The surface this binder covers is largely helical and hydrophobic, with loops and short strands at its edges. It belongs to ABC-three component system middle component 6, from Coprobacillaceae, and the sequence shown may be one domain of that protein. The binder is a 92-residue minibinder with three helices. All structures and effects on binding described here come from computer prediction, not from experiments.

Target sequence: MILSNNSNPKNSLYFIGGIILTLMKKKEEYDYLELYTELRNNHNISFQLYNYVLDWLYLISAIKFDEKEGVIKCL

Starting binder sequence: SNKKLELKKKKLEFKKKLIKSIKEKFKDESADEIKEEIYEDYEELQKEIDDIYEEDKDSSDEEEAEELYDSMKFIAELFLEELLSILDEIEQ

Modelled complex:
């Protein structure tokens, strides 16, 4: 499927990406590690999966990165 | 600036993979058939997002469930637009 992944819906890029974007609506900018820390408060995802989803969100133009320290900005 | 360059390379490689995947479909399908498949996949994704919302609203704060729903829909729409844009580029 071009638009869907082949895994559990709650492990999907859309679900995890949705959680990340929802967190980012509450604060204009997040430090890279700060965002992961806040995500871990309510969700048990690995750091590797977090990075993969962040890269994917960037690839579809849902987020941007600051060049200095990976500060994340929402579009 | 090295991180920005690396991310731009990743974005370009991602787009190249999508273009390649769509071009492979043109061997057996018309543009209209490919577009129909994209919309069918989008409809399946919408149903999955709806199911997540229905499950989430029963077990969490309604406002948070709606924000997550909106965020997932936004992401799905962005990806759909990217796929359709690539399809249009290939047709030209």
């Amino acid at each position: 499927m071009i638009l869907s992944n082949n895994s559990n819906p709650k492990n999907s890029l859309y679900f995890i990406g949705g959680i990340i974007l929802t967190l980012m609506k509450k604060k204009e900018e997040y430090d890279y590690l700060e965002l992961y820390t806040e995500l871990r408060n309510n969700h048990n995802i690995s750091f590797q999966l977090y990075n993969y989803v962040l890269d994917w969100l960037y690839l579809i133009s849902a987020i941007k990165f600051d060049e200095k320290e990976g500060v994340i900005k929402c579009l | 600036s090295n991180k920005k360059l690396e991310l731009k390379k990743k974005k370009l490689e991602f787009k190249k993979k999508l273009i390649k995947s769509i071009k492979e479909k043109f061997k057996d399908e018309s543009a209209d058939e490919i577009k129909e498949e994209i919309y069918e996949d989008y409809e399946e994704l919408q149903k999955e997002i709806d199911d997540i919302y229905e499950e989430d609203k029963d077990s969490s704060d309604e406002e948070e469930a709606e924000e997550l729903y909106d965020s997932m829909k936004f992401i799905a729409e962005l990806f759909l637009e990217e796929l359709l844009s690539i399809l249009d580029e290939i047709e030209q």

Substitutions are always in the binder. Each mutant is compared with the baseline, the best design so far, which at first is the starting sequence.

How would you characterise the impact of E44W+L45M+M72W on the bound state? In helix 2, E44 has no steady contact and L45 rests on target Y14, while M72 in helix 3 lies against target Y14 and F15. The modelled bound state is greatly destabilised. M45 keeps Y14 and W44 only grazes target S7. W72 leaves Y14 for target G18, still touching F15 and hydrogen bonding to its backbone, and binder L68 loses F15. Tryptophan may be too bulky here, though the three effects cannot be separated.

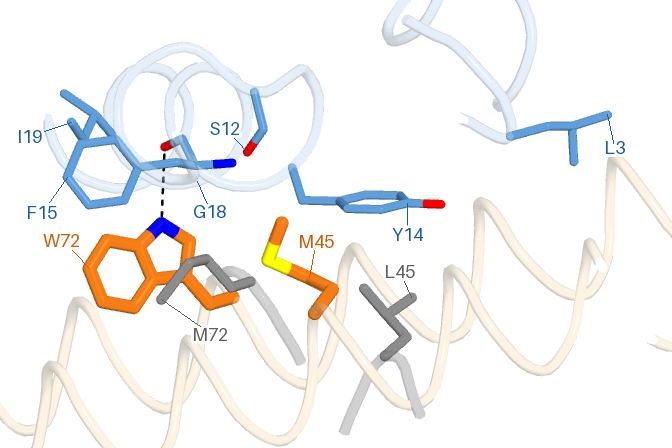
M72W and L45M near target Y14, F15 and G18, with old side chains in gray, new ones in orange and target residues in blue. Dashes in these pictures mark polar contacts in a single prediction; the discussion ignores those that don't recur across predictions.

Rank I75A against the baseline: which is predicted to bind more strongly? I75, in helix 3, nestles among target Y14, G17, L21, W56 and L57. The baseline comes out stronger. Of those partners A75 reaches only W56, and binder F74 slips off L21. A lone methyl group probably leaves this hydrophobic pocket underfilled.

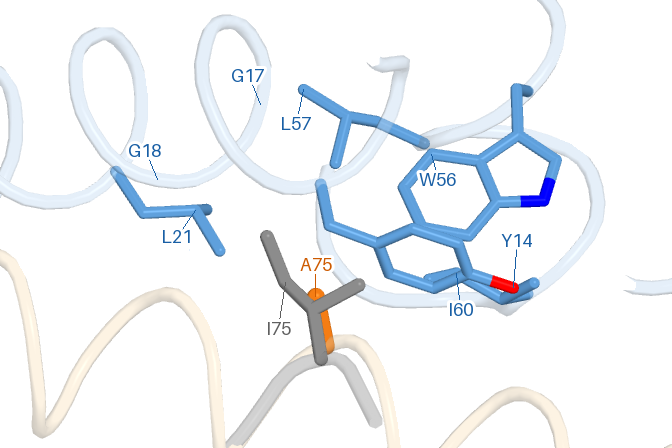
I75A with target Y14, G17, L21, W56 and L57.

Could L78F give the binder a tighter hold? L78 sits in helix 3, against target A62. No, the predicted hold is looser. F78 touches target I60 instead, and binder I52 and L68 lose target P9 and F15 respectively. The rigid ring may fit poorly beside A62 and nudge the binder out of place.

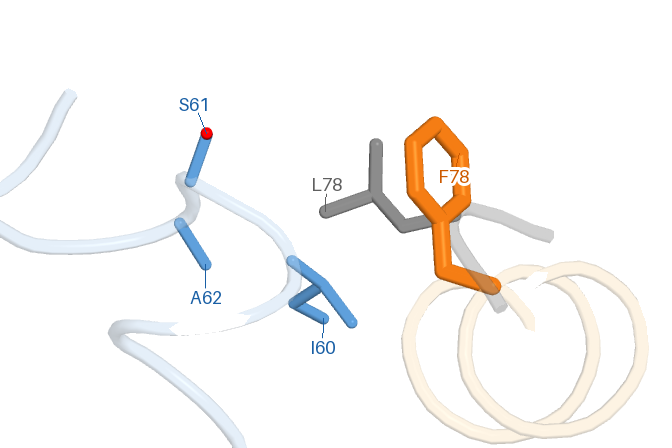
L78F beside target I60, S61 and A62.

Is binding lost with M72L? The methionine contacts the aromatic pair Y14 and F15 of the target. Yes, predicted binding declines. L72 keeps both and adds target G18, but binder A76 loses Y14 and binder I52 loses P9. A slender, flexible chain may settle here better than a branched one, or than the earlier tryptophan.

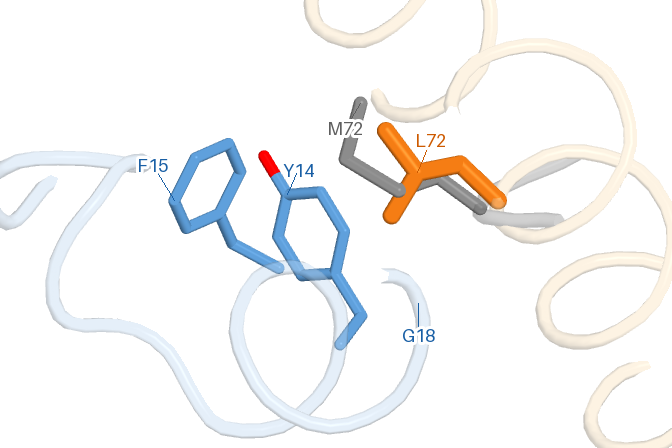
M72L with target Y14, F15 and G18.

Does F74Q reduce the binder's affinity? F74, in helix 3, leans on target L21. No, computed affinity seems steady, and the baseline is kept. Q74 trades L21 for target L75. Since a polar amide can replace the ring, this position is probably peripheral.

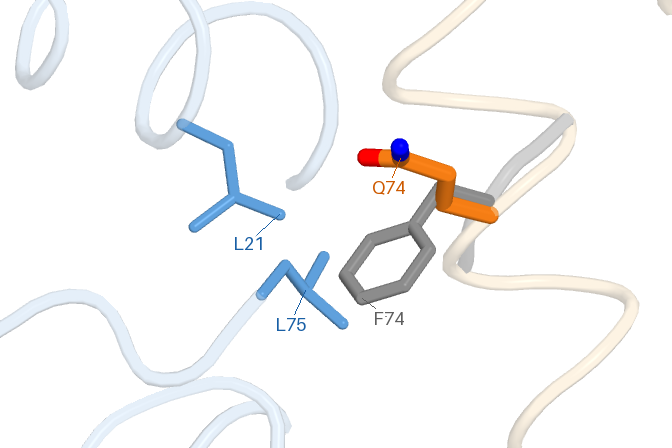
F74Q near target L21 and L75.

What does K8F+K25Y+L68W do to the bound state? In helix 1, K8 skims target Y58 and K25 touches target I2; in helix 3, L68 covers target F15, G18 and I19. The predicted bound state is severely destabilised. The mutant has no reliable placement on the target, so there are no new contacts to interpret. Crowding by tryptophan against the target helix is plausible, but any of the three could be responsible.

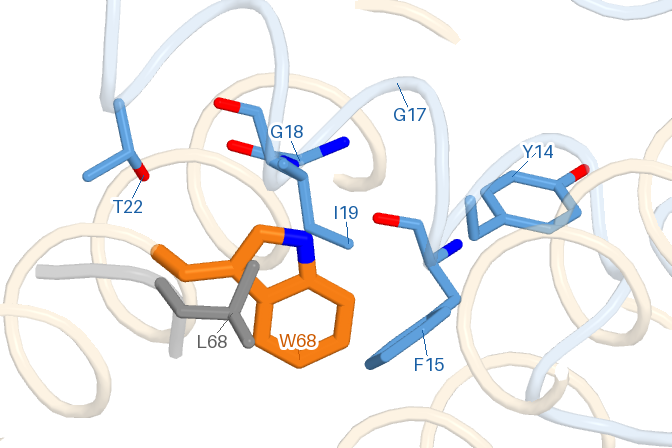
L68W, with the mutant laid onto the earlier design's pose, beside target F15, G18, I19 and T22.

Which should bind more strongly, F14M or the baseline? Binder F14, in helix 1, contacts target L59. The mutant appears stronger in the prediction and becomes the baseline. M14 keeps L59 and adds target D55 and W56. Binder L18 now meets W56 as I75 leaves it, and binder L78 gains target I60. Methionine can probably bend along this helix in a way that a flat ring cannot.

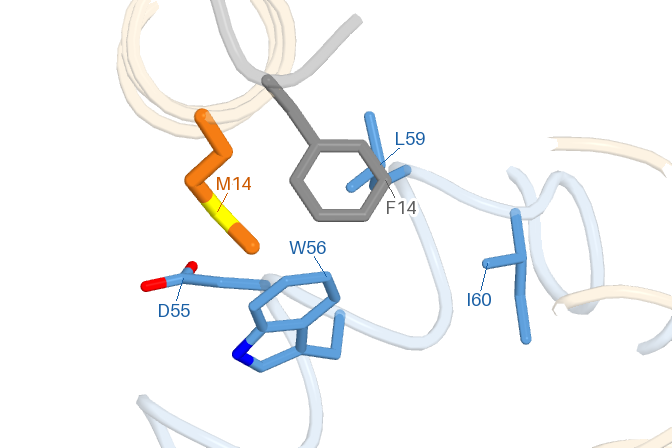
F14M against target D55, W56 and L59.

Could L45F tighten the binder's hold? The leucine rests on target Y14. No, the modelled hold stays similar, and leucine remains. F45 keeps Y14 and also reaches target M1. There seems to be room for a ring, but little reward for supplying one.

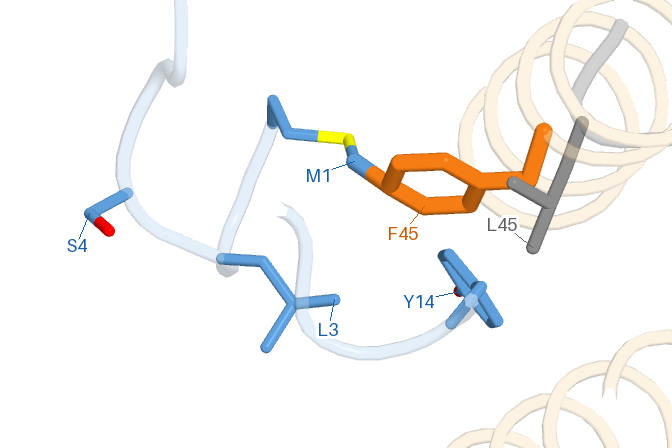
L45F near target M1, L3 and Y14.

Is binding lost with L7P+D41Y+I75A? L7, in helix 1, lies on target Y58 and F65; D41, in helix 2, touches target M1 and L3; and I75 fills the pocket of target Y14, G17, L21 and L57. Yes, predicted binding falls sharply. P7 keeps its partners and adds target E67, Y41 merely brushes M1 and Y14, and A75 again reaches only W56. I75A was unfavorable alone, and proline, which lacks a backbone NH, may add to the cost by disturbing helix 1.

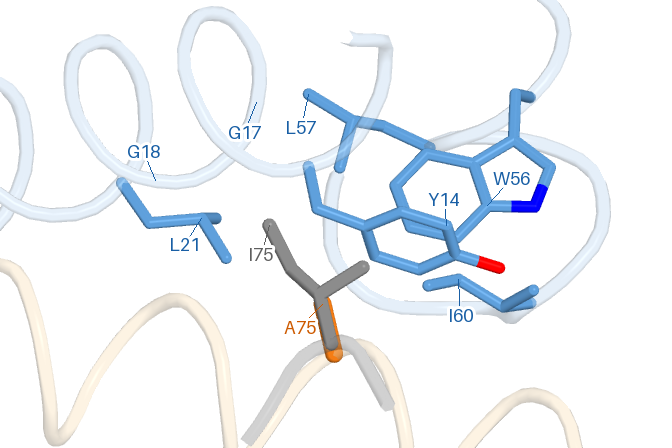
I75A among target Y14, G17, L21, W56 and L57.

Does K10L+K11E+E67K reduce affinity? In helix 1, K10 meets target D55 and K11 lies along target Y58 and L59, while binder E67 in helix 3 only skims target T22 and K26. Yes, computed affinity drops steeply. L10 and E11 keep the same neighbours, K67 grazes target T22 and K25, and binder M14 loses L59. Charge is a likely cause: the mutant removes positive groups near acidic D55 and adds one near target lysines. No substitution is tested separately, however.

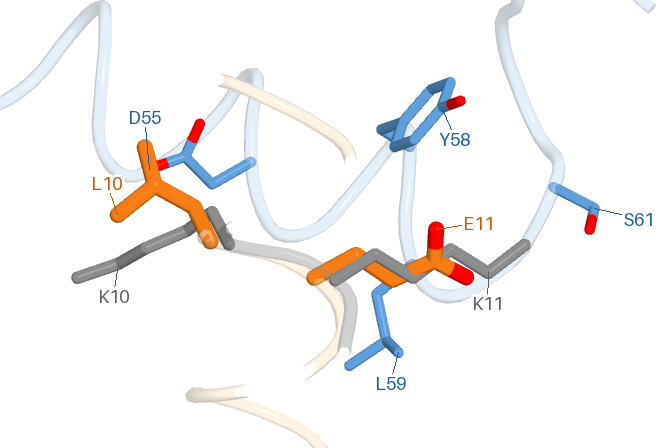
K11E and K10L with target D55, Y58 and L59.

How would you characterise the impact of L18V on the complex? L18, in helix 1, touches target W56. The modelled complex is destabilised. V18 contacts target I2 instead. Valine is shorter and less suited to a helix, and probably cannot cover the tryptophan as leucine does.

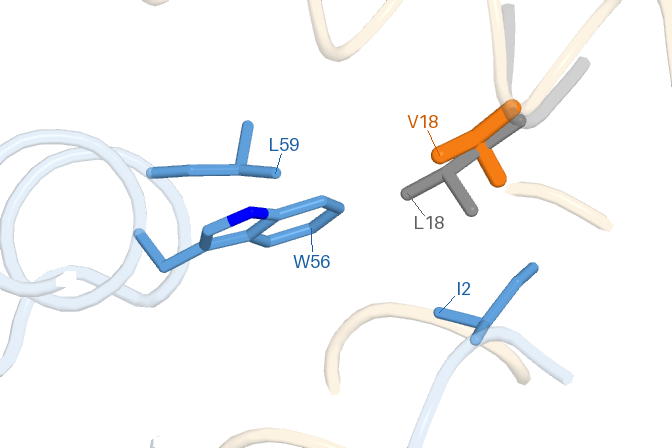
L18V near target I2, W56 and L59.

Rank Y42E against the baseline: which has the stronger predicted binding? Y42, in helix 2, has no lasting target contact in this baseline. The baseline is the stronger. E42 just brushes target L3, and binder D41 gains hydrogen bonds to the backbone of target I2 and L3. These contacts do not explain the decline; perhaps the tyrosine supports the binder's own fold.

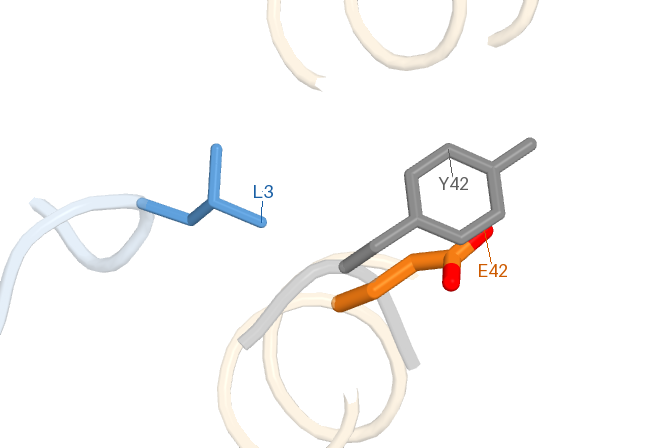
Y42E beside target L3.

Could K4M+E64L+F74E give a tighter hold? K4, in helix 1, touches target F65; in helix 3, E64 forms a salt bridge with target K26 and F74 rests on target L21. No, the predicted hold is much the same, and none is carried forward. M4 meets target E67, while L64 and E74 make only glancing contacts. Binder E67 takes over the bridge to K26, which may compensate, and the ring at 74 again looks dispensable.

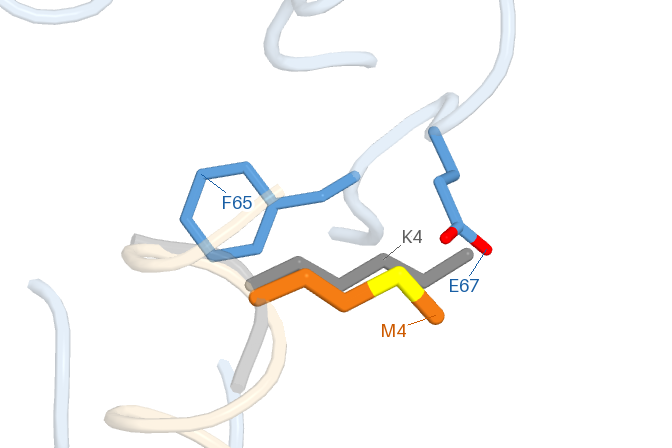
K4M near target F65 and E67.

Is binding lost with K11Q+L18F+D41N? K11 lies along target Y58 and L59, L18 touches target W56, and D41 meets target M1 and L3. Yes, computed binding declines. Q11 keeps its partners, F18 moves to L59, and N41 only grazes M1 and I2. As with valine, position 18 loses W56, which may matter, but so may the two charges removed.

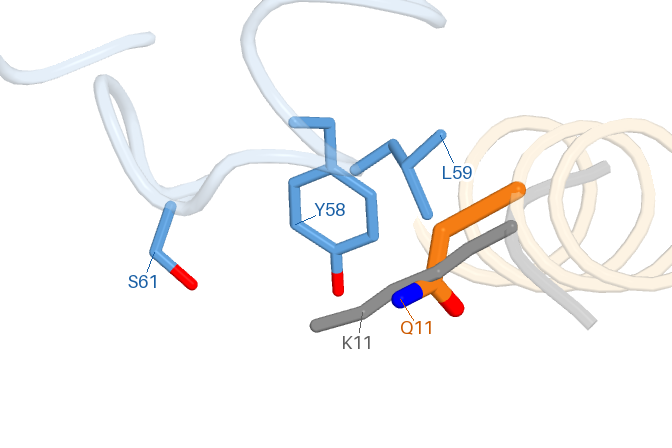
K11Q with target Y58, L59 and S61.

Does L45T reduce the binder's affinity? L45 still sits against target Y14. No, predicted affinity increases, and this mutant becomes the baseline. T45 keeps Y14 and adds target L3. Binder E82 gains target L59, although the bridge from binder E64 to target K26 disappears. Given that phenylalanine made no difference, bulk seems unnecessary here, and a compact residue may let the binder seat better.

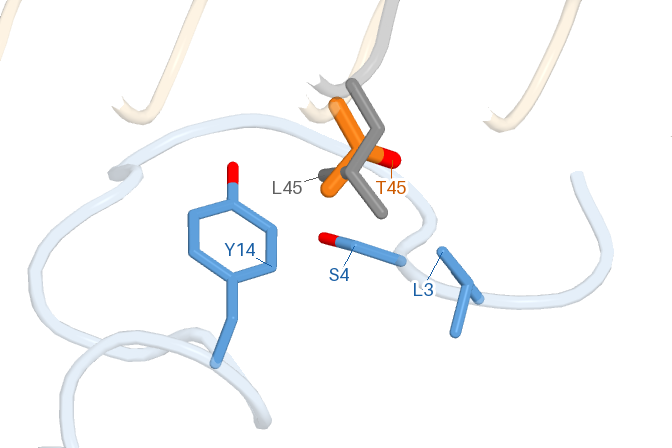
L45T near target L3, S4 and Y14.

What is the impact of K3L on the bound state? K3, at the start of helix 1, hydrogen bonds to target Y32 and N51 and lies against Y32 and F65. The modelled bound state is essentially unaltered, so lysine stays. L3 of the binder keeps the packing but not the hydrogen bonds. Those bonds probably add little, as is common where water can compete for them.

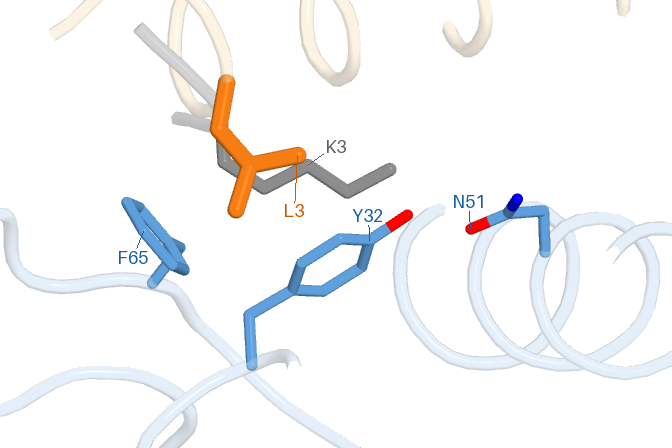
K3L with target Y32, N51 and F65.

Which should bind more strongly, L78V or the baseline? L78 now spans target I60 and A62. The baseline is predicted to be far stronger. V78 retains only I60, and binder L7, K8 and I52 lose target D55, Y58 and P9 respectively. Both the smaller valine and the larger phenylalanine give up A62, suggesting that this site needs leucine's particular shape and reach.

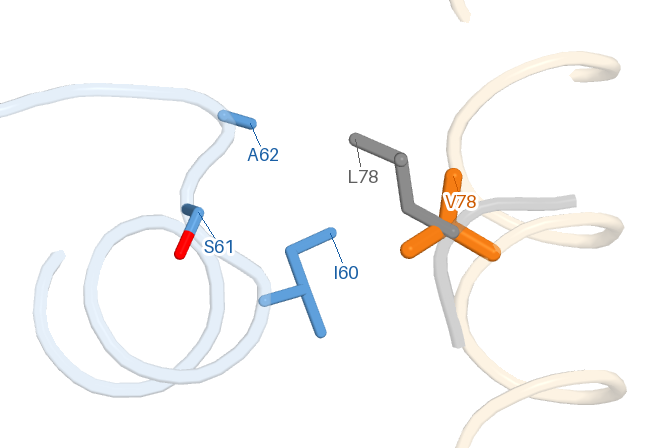
L78V beside target I60, S61 and A62.

Could L7R+K15R+S71N give the binder a tighter hold? In helix 1, L7 contacts target D55, Y58 and F65, and K15 skims target L59; in helix 3, S71 touches target G18 and hydrogen bonds to target T22. Yes, the predicted hold is tighter, and all three are carried forward. R7 keeps only F65 of its old partners but forms a salt bridge with target E69, and binder K10 bridges to D55. N71 preserves the serine's contacts and adds target L21, while R15 still hardly reaches L59. Better charge pairing and fuller packing may both contribute, but the credit cannot be divided.

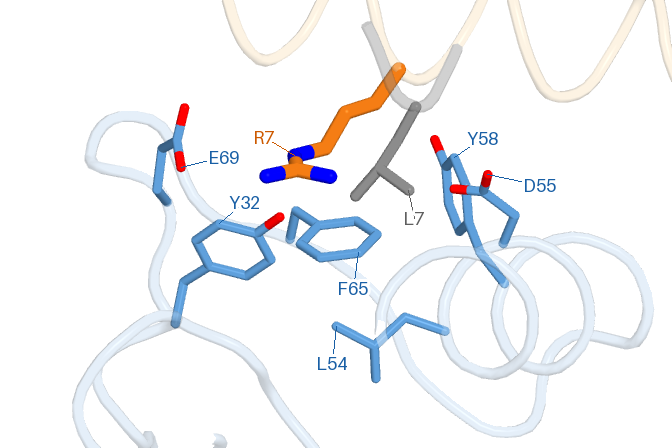
L7R with target D55, Y58, F65 and E69.

The best design overall is this last mutant, which carries L7R+F14M+K15R+L45T+S71N. It is predicted to bind far better than the starting design, with a confidently modelled interface.

Final binder sequence: SNKKLERKKKKLEMRKKLIKSIKEKFKDESADEIKEEIYEDYEETQKEIDDIYEEDKDSSDEEEAEELYDNMKFIAELFLEELLSILDEIEQ

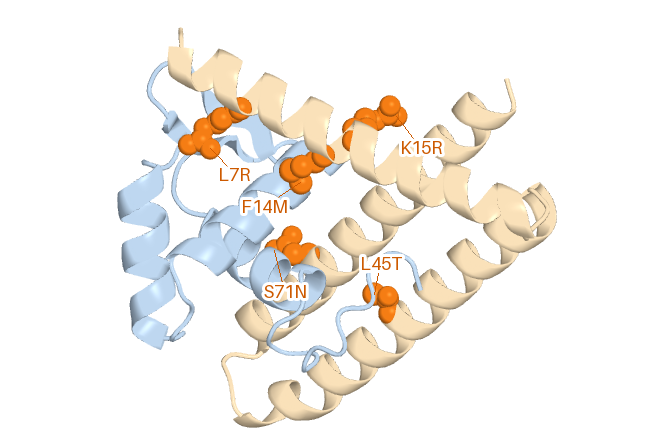
The whole final complex, with the target in pale blue, the binder in pale orange and the side chains that differ from the start as orange spheres.

For this target, the predictions favor a closely fitted hydrophobic centre on binder helix 3: isoleucine at 75 in the pocket of target Y14, G17, L21 and L57, methionine at 72 on Y14 and F15, and leucine at 78 across I60 and A62. Binder L68 and F79 flank these, though neither is tested alone. In helix 1 they favor flexible methionine at 14 along target D55, W56 and L59, with leucine at 18 on W56. In helix 2 they favor compact threonine at 45 beside target Y14, and keeping tyrosine at 42.

Around that centre, the predictions favor positive side chains at binder 7 and 10, facing target E69 and D55, lysine at 11 along Y58 and L59, and a hydrogen-bonding residue at 71 for T22, although this evidence comes only from combined substitutions. Binder positions 3 and 74 appear tolerant. The models disfavor shrinking 18, 75 or 78, an aromatic ring at 78 and leucine at 72. Less certainly, they also disfavor tryptophan at 68 or 72, proline in helix 1 and the loss of positive charge near target D55.